The helix-turn-helix transcriptional regulator studied here, a bacterial protein, posed a problem of mixed chemistry. Its binding site combined nonpolar side chains on strands and helices with loops bearing backbone polar groups and acidic residues. A partner had to cover the former without leaving the latter buried and unpaired.

Target sequence: MNTPTKHQIIQKDGKPLFVLVPYDEYVRSAKRSTSKTCLPHAVVEKAAVEGKSMVRAWREYKKMSQADIAGRLGITQAAYSQLEKSQDRMRGTTLRRIAAALGITEAQLEMEP

Starting design, a 67-residue minibinder: SLAGPSVRVFVDPRIRGLYLVIRADPEITDDVIEQLADALREQFANVEARRRGDRYLIIAYDEPDDQ

Structure prediction before any mutation:
Amino acid sequence: MNTPTKHQIIQKDGKPLFVLVPYDEYVRSAKRSTSKTCLPHAVVEKAAVEGKSMVRAWREYKKMSQADIAGRLGITQAAYSQLEKSQDRMRGTTLRRIAAALGITEAQLEMEP
Amino acid sequence: SLAGPSVRVFVDPRIRGLYLVIRADPEITDDVIEQLADALREQFANVEARRRGDRYLIIAYDEPDDQ
């Protein structure tokens, strides 16, 4: 297919659910939607393929030990280990602090739509 | 909006990477996700779709896998 400029609609039972645009058009969009965030592919592979939490995927990508990030947070490694295991329950201020300790944004850690 | 709050989108422009997290619900089922993945295969050399609990993960990118 030559470089397509078409939009496609994905439907179920006649109801439109998604509209696909060409990738280059989407990336060039002037809107900085909160739904579009940059991730290194290696982080995606750790999280999506290897089943690691996003926090763990980023920590390993940055080549940091649990002790390294615990030190930045001002907590023990044991406390950090528990936080990393329970990322699904992590909210608000804790997530923000971990993002800062990793040198990334909260948007780069948030997998929920 | 076209992407809506039910879809989380990540990109890696260096390899034309597109990564979607989509919450499963009565309208967003396996057949819809297969349809979406097939449409993405018109734009990307590599497309995978996986289900993780209550959500789907779609991984699309152009850098070819050697295998």
């Amino acid at each position: 297919m030559n470089t397509p400029t078409k939009h496609q609609i994905i439907q179920k039972d006649g109801k439109p659910l998604f509209v696909l645009v060409p990738y280059d058009e989407y990336v060039r969009s002037a809107k900085r939607s909160t739904s579009k965030t940059c991730l290194p592919h290696a982080v995606v592979e750790k999280a999506a393929v290897e089943g690691k939490s996003m926090v763990r995927a980023w920590r390993e990508y940055k080549k940091m030990s649990q002790a390294d990030i615990a030190g930045r947070l001002g907590i023990t490694q044991a406390a950090y280990s528990q936080l990393e295991k329970s990322q699904d329950r992590m909210r608000g201020t804790t997530l923000r602090r971990i993002a800062a300790a990793l040198g990334i944004t909260e948007a780069q850690l948030e997998m929920e739509p | 909006s076209l992407a809506g709050p039910s879809v989380r989108v990540f990109v890696d422009p260096r390899i034309r990477g597109l990564y979607l997290v989509i919450r499963a619900d009565p309208e967003i089922t396996d057949d819809v996700i297969e349809q979406l993945a097939d449409a993405l295969r018109e734009q990307f050399a590599n497309v995978e779709a996986r289900r993780r609990g209550d959500r789907y993960l779609i991984i699309a990118y152009d850098e070819p896998d050697d295998q």

All structures and binding outcomes were computed, and none was measured. Each mutant was made from, and compared with, the best design so far, termed the working design.

## Mutant 1: E42Q/E48R/R50V

In the binder, helix residue Glu42 grazed target Gln8, strand residue Arg50 grazed target Ala48 and Val49, and Glu48 had no steady contact. The substitutions left predicted affinity about unchanged and were set aside. Gln42 hydrogen-bonded to target Gln8, but Arg48 and Val50 remained peripheral.

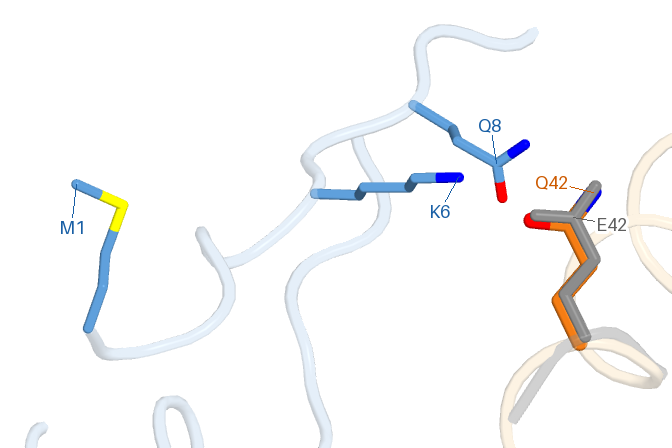
E42Q beside target Lys6 and Gln8, with the old side chain in gray, the new one in orange and target residues in blue. Here and below, any dashes link polar atoms that lie close in one sampled model; the text follows the consensus of the predictions, so the two can differ.

## Mutant 2: L57F

Leu57, on the binder's fourth strand, rested against target Ala48. In the L57F mutant, predicted recognition of the target improved, and this became the working design. Phe57 kept Ala48 and also reached target Met111, suggesting that the larger ring better filled the nonpolar space between them.

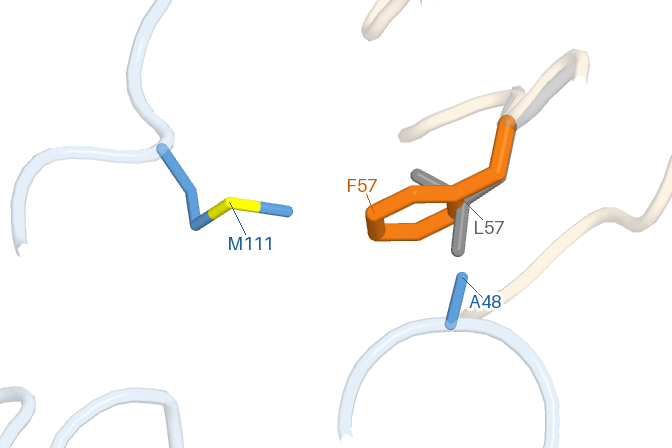
L57F with target Ala48 and Met111.

## Mutant 3: D12W/L40W/F44T

Binder Asp12 hydrogen-bonded to the backbone of target His41, while Leu40 and Phe44 lay against target Leu20 and Tyr23, respectively. With these substitutions, the binder was predicted to bind far worse, and no reliable pose emerged. A lost hydrogen bond, crowding by tryptophan or poorer cover of Tyr23 could each have contributed.

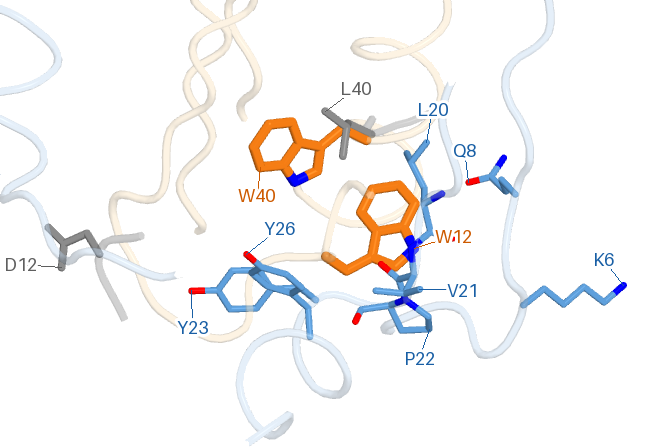
D12W and L40W laid onto the earlier design's pose, near target Leu20, Tyr23 and Tyr26.

## Mutant 4: D12F/Y19V/R23V

Alongside Asp12 and its backbone bond, this mutant altered binder Tyr19, which hydrogen-bonded to target His41 and touched Val44, and binder Arg23, which formed a salt bridge with target Glu112. The predicted effect was strongly unfavorable, leaving the binder's placement uncertain. None of the nonpolar replacements could supply the original polar interactions, a plausible cause.

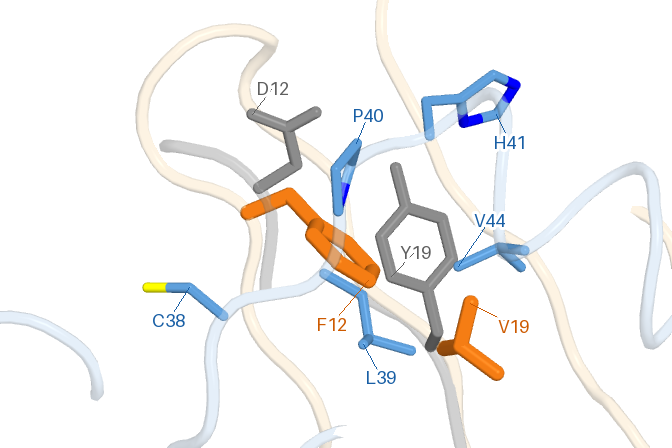
D12F and Y19V laid onto the earlier design's pose, near target Pro40, His41 and Val44.

## Mutant 5: F10Q

Phe10, on the binder's first strand, sat among target Thr37, Leu39 and Met111. The prediction for F10Q was a large loss of binding, with no dependable pose. This lone substitution marked the position as sensitive, probably because flexible, polar glutamine offered neither a ring nor nonpolar bulk to the pocket.

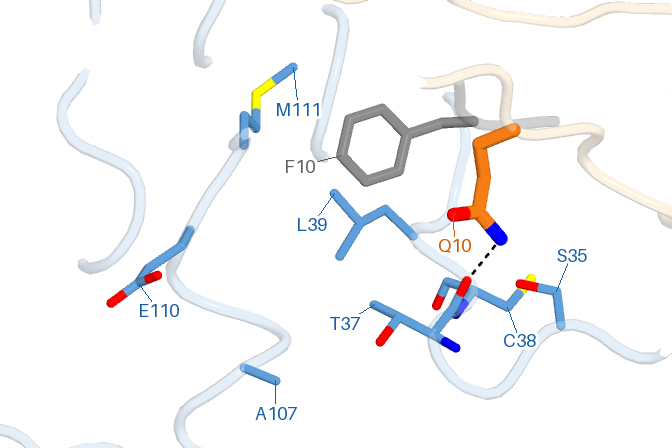
F10Q among target Thr37, Leu39 and Met111.

## Mutant 6: P5R/F10Y/A39V

Besides Phe10 in its pocket, this mutant changed binder Pro5, which lay against target Leu17 and Phe18, and Ala39, which grazed target Gln8, Ile10 and Leu20. The combination lowered predicted affinity. Tyr10 retained the pocket contacts and hydrogen-bonded to the backbone of target Glu110, but binder Arg8 lost its bonds to that backbone and Ala107's, gaining one to Glu112's. Arg5 found no steady partner, and Val39 only brushed Leu20. Either the rearrangement or the lost proline packing may have been responsible.

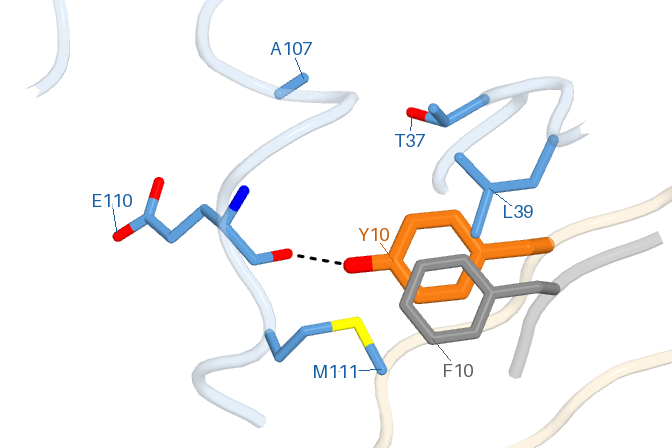
F10Y with target Thr37, Leu39, Glu110 and Met111.

## Mutant 7: R16I/L36N/R55Q

Binder Arg16 and Arg55 formed salt bridges with target Asp24 and Glu112, respectively, and helix residue Leu36 covered target Phe18 and Leu20. Predicted recognition was far poorer than in the working design, and no credible complex was obtained. Removing the charges and placing an amide on a nonpolar patch were both likely liabilities.

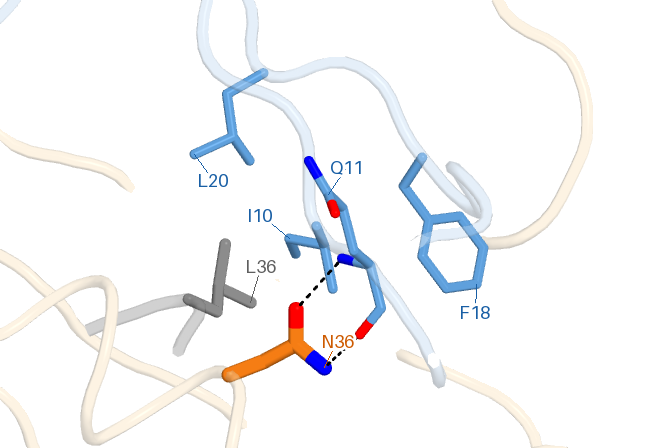
L36N with target Ile10, Phe18 and Leu20.

## Mutant 8: F10H/R55A/Y61R

In the binder, Phe10 occupied the pocket at target Leu39, Arg55 paired with target Glu112, and Tyr61 leaned on target His41. This mutant ended up binding far worse in the prediction, without a trustworthy pose. Because separate parts of the interface changed together, the loss could not be assigned to any one substitution.

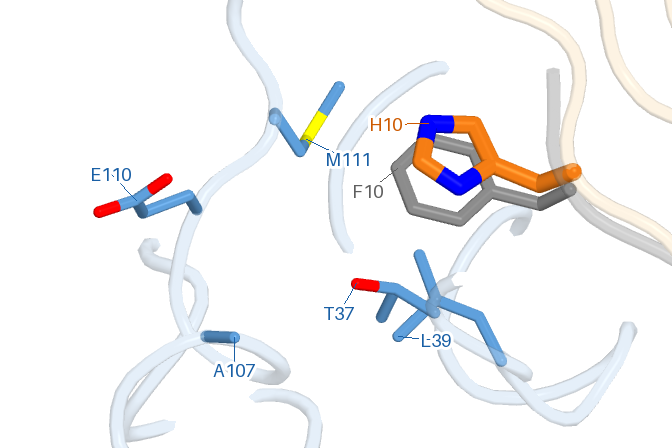
F10H with target Thr37, Leu39, Glu110 and Met111.

## Mutant 9: R8L/E27V/R52G

Binder Arg8 hydrogen-bonded to target Thr37 and the backbone of Ala107 and Glu110. Binder Glu27 paired with target Lys15, and Arg52 touched target Ala48 and Gly51. The computed effect on binding was highly unfavorable, and the pose was unresolved. Leucine could not reproduce arginine's hydrogen bonds, although the lost salt bridge or a strand loosened by glycine may also have mattered.

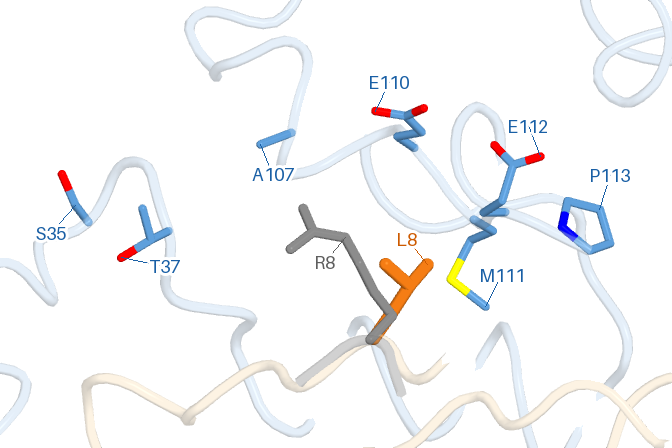
R8L near target Thr37, Ala107, Glu110 and Glu112.

## Mutant 10: A3L

Ala3, in the binder's N-terminal loop, had no steady target contact. The prediction for A3L was essentially no change in binding, and the working design stood. Leu3 likewise found no partner, so its added nonpolar surface apparently went unused.

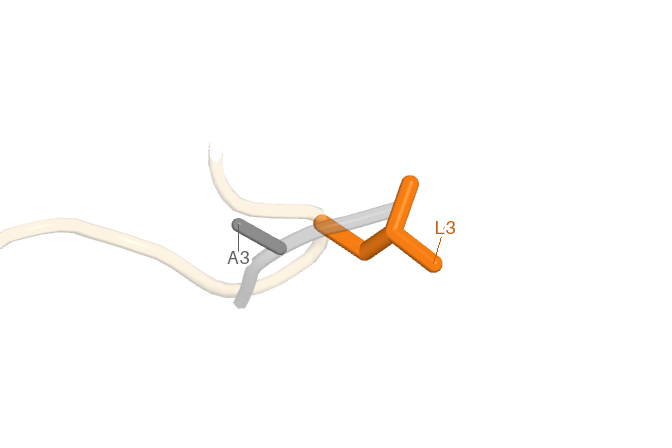
A3L, with no target residue close enough to be drawn.

## Mutant 11: V9Y/R16M/V21W

Binder Val9 touched target Tyr26, Arg16 engaged target Tyr23 and Asp24, and Val21 lay against target Met111 and Pro113. These substitutions sharply lowered predicted affinity and left no well-defined pose. The large rings may have overfilled spaces suited to valine, while methionine could not pair with Asp24.

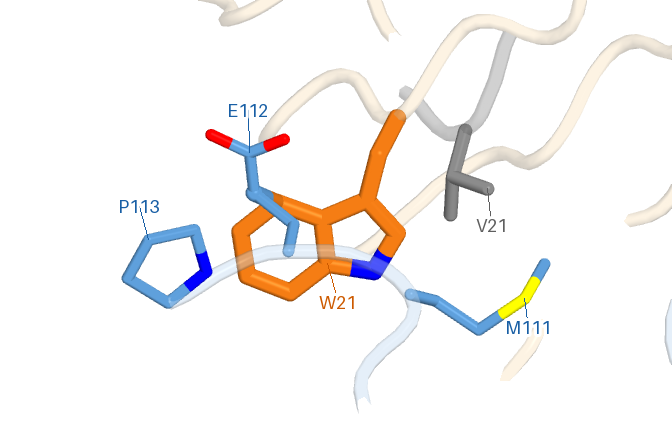
V21W with target Met111, Glu112 and Pro113.

## Mutant 12: L40Y/E42Q/I59L

On the binder's helix, Leu40 touched target Leu20 and Glu42 hydrogen-bonded to target Gln8, while strand residue Ile59 met target Val44. Recognition was predicted to improve, and all three substitutions entered the working design. Each new residue kept its predecessor's partner, and binder Gln43 lost a bond to the backbone of target Val21. The contacts therefore did not explain the gain.

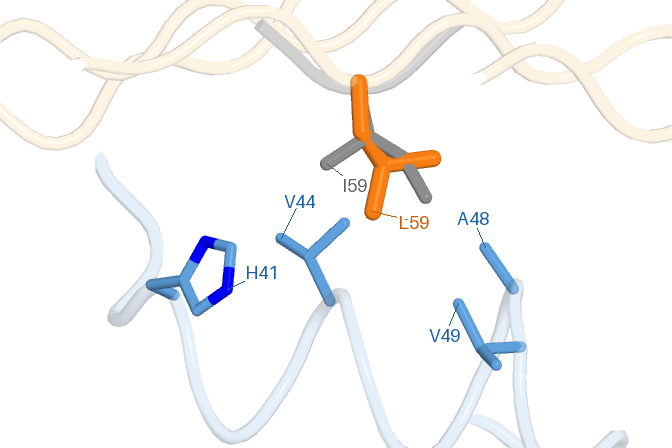
I59L near target His41, Val44 and Ala48.

## Mutant 13: A3L

Binder Ala3, still without a steady partner, was replaced again in the new background. The mutant was expected to bind about as well as before and was not retained. Leu3 merely brushed target Val19, consistent with a position outside the main interface.

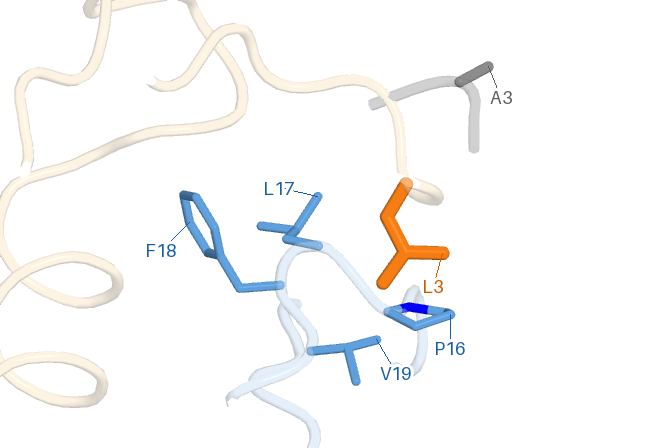
A3L, with the old binder laid onto the new pose, near target Phe18 and Val19.

## Mutant 14: R8F

Binder Arg8 hydrogen-bonded to the backbone of target Ala107 and lay along Glu112 and Pro113. For predicted binding, R8F was unfavorable. Phe8 made no steady contact, and binder Arg23 lost its packing against target Pro113. This isolated change suggested that the target's acidic C-terminal region favored a long, cationic hydrogen-bond donor over a nonpolar ring.

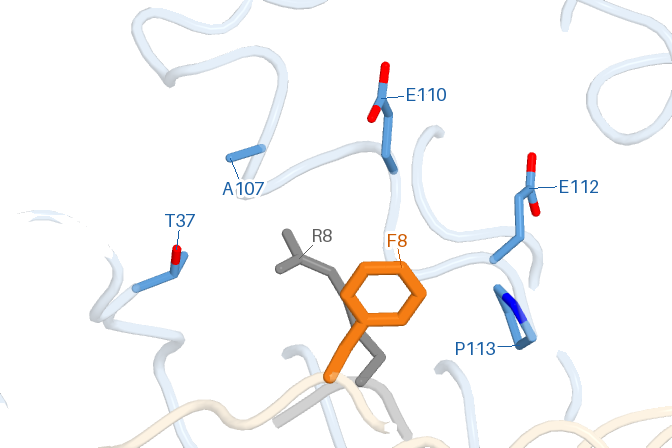
R8F near target Ala107, Glu110, Glu112 and Pro113.

## Mutant 15: L36V

Leu36, on the binder's helix, covered target Phe18 and Leu20. The computed verdict on L36V was no appreciable change, so leucine stayed. Val36 preserved these contacts and also touched target Ile10, implying that the patch tolerated a smaller side chain that remained nonpolar.

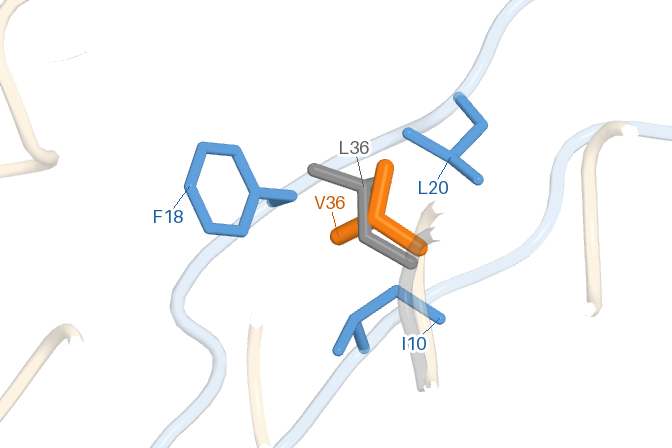
L36V with target Ile10, Phe18 and Leu20.

## Mutant 16: F10L/E27A/T29Q

Binder Phe10 contacted target Thr37 and Leu39, Glu27 paired with target Lys15 and touched Leu17, and Thr29 grazed target Lys12. The substitutions kept predicted affinity about level and were not adopted. Leu10 held the pocket contacts and reached target Met111, whereas Ala27 gave up the salt bridge and Gln29 had no steady partner. Unless opposing effects cancelled, neither an aromatic ring at position 10 nor the Lys15 bridge was essential.

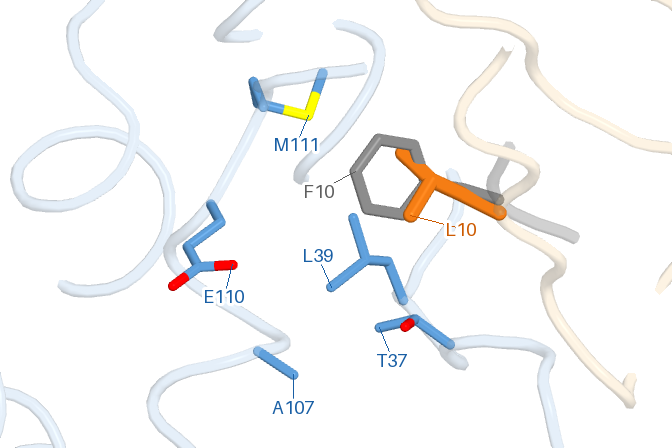
F10L with target Thr37, Leu39 and Met111.

## Mutant 17: V21Y/E27P/Q43R

Binder Val21 touched target Pro113, Glu27 engaged target Lys15 and Leu17, and Gln43 lay on target Pro22 while bonding to the backbone of Tyr23. Predicted recognition was poorer than in the working design. Tyr21 added contact with target Met111 and a hydrogen bond to Glu112, but Pro27 disengaged. Arg43 switched to target Gln8, which binder Gln42 no longer bonded. The losses along the target's N-terminal region may have outweighed the new contacts.

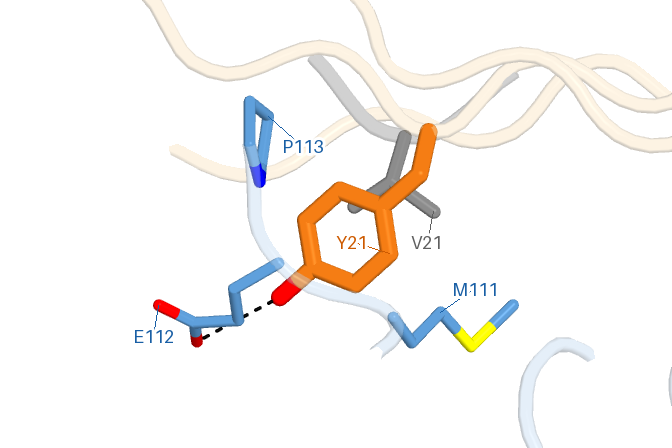
V21Y with target Met111, Glu112 and Pro113.

## Mutant 18: V11I/V21P/Q42N

Binder Val11 touched target Tyr26, Lys36 and Cys38 and paired backbone to backbone with Thr37 and Leu39. Binder Val21 met target Pro113, and Gln42 bonded to target Gln8. The mutant was predicted to bind much worse. Ile11 shifted toward target Pro40 and lost the Thr37 pairing, Pro21 moved to target Met111 and Glu112, and the shorter Asn42 scarcely reached Gln8. Binder Arg8 also lost its hold on target Ala107 and Glu112. Proline, lacking a backbone NH, may have distorted the binder's sheet.

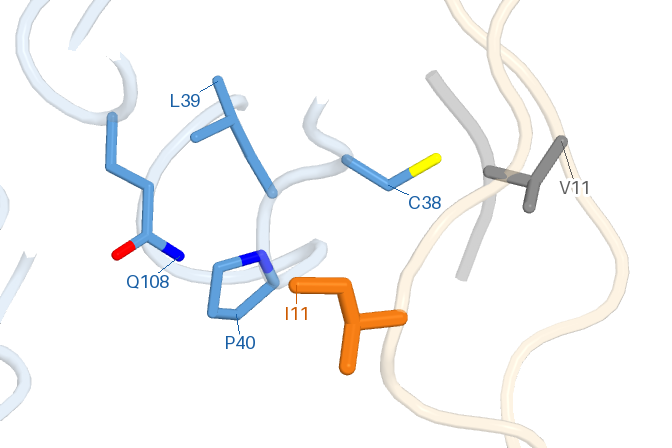
V11I, with the old binder laid onto the new pose, near target Cys38, Leu39 and Pro40.

## Mutant 19: F10H/I22L/R50V

Binder Phe10 lay against target Thr37 and Leu39, Ile22 touched target Phe18, and Arg50 grazed target Ala48 and Val49. The predicted effect was favorable, and the substitutions were carried forward. His10 kept Leu39 and hydrogen-bonded to the backbone of target Thr37 and Glu110, while Leu22 and Val50 retained their predecessors' partners. Binder Arg8 traded its Ala107 bond for a salt bridge with target Glu110 and a bond to the Glu112 backbone, and binder Val11 lost its Thr37 pairing.

Histidine plausibly combined a ring's packing with polar bonding, although its contribution was not isolated. Its presence here suggested that the loss in mutant 8 arose from R55A, Y61R or the different background.

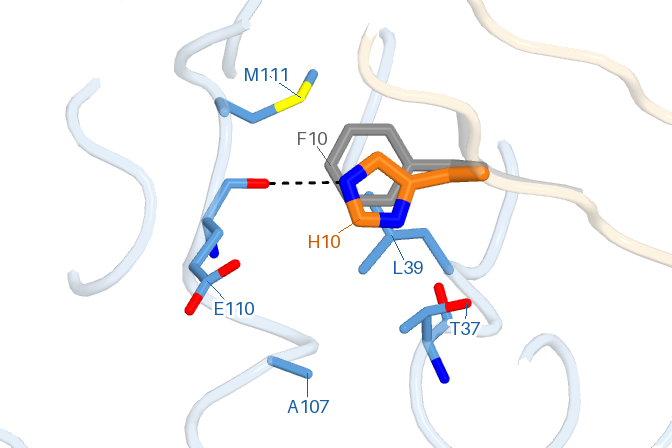
F10H with target Thr37, Leu39 and Glu110.

## What the target favored

Mutant 19 was the best design overall, with a confidently modelled interface and far better predicted binding than the start. It carried F10H/I22L/L40Y/E42Q/R50V/L57F/I59L.

Final design: SLAGPSVRVHVDPRIRGLYLVLRADPEITDDVIEQLADAYRQQFANVEAVRRGDRYFILAYDEPDDQ

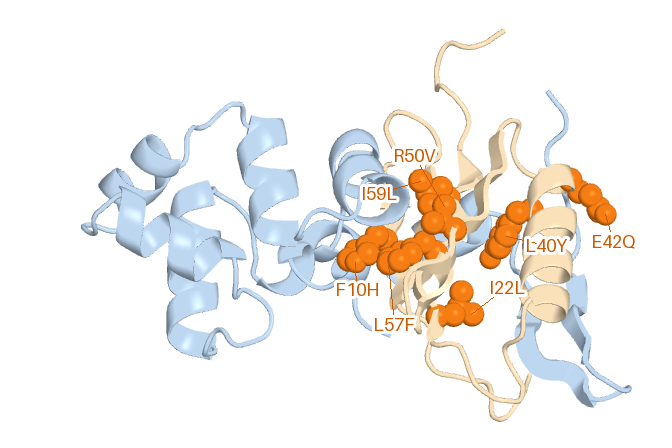
The final complex, with the target in pale blue, the binder in pale orange and side chains that differ from the start as orange spheres.

The predictions favored a binder whose first strand ran along target Thr37 to His41, with Val11 pairing to the backbone and a ring or nonpolar side chain at position 10 against target Leu39. Histidine and leucine were accommodated there, whereas glutamine was not. Near target Glu110 and Glu112, arginine was preferred to phenylalanine at binder position 8, and mutants that removed Arg23 or Arg55 also fared badly, though always with other changes.

Nonpolar contact was favored elsewhere. Binder Phe57 bridged target Ala48 and Met111, the only gain traced to one substitution, and leucine or valine at position 36 covered target Phe18 and Leu20. Combined substitutions gave weaker grounds for keeping binder Asp12, Tyr19 and Tyr61 around target His41, and Arg16 beside target Tyr23. They likewise argued against bulky rings or proline at binder position 21, and against exchanging several polar contacts for nonpolar side chains at once.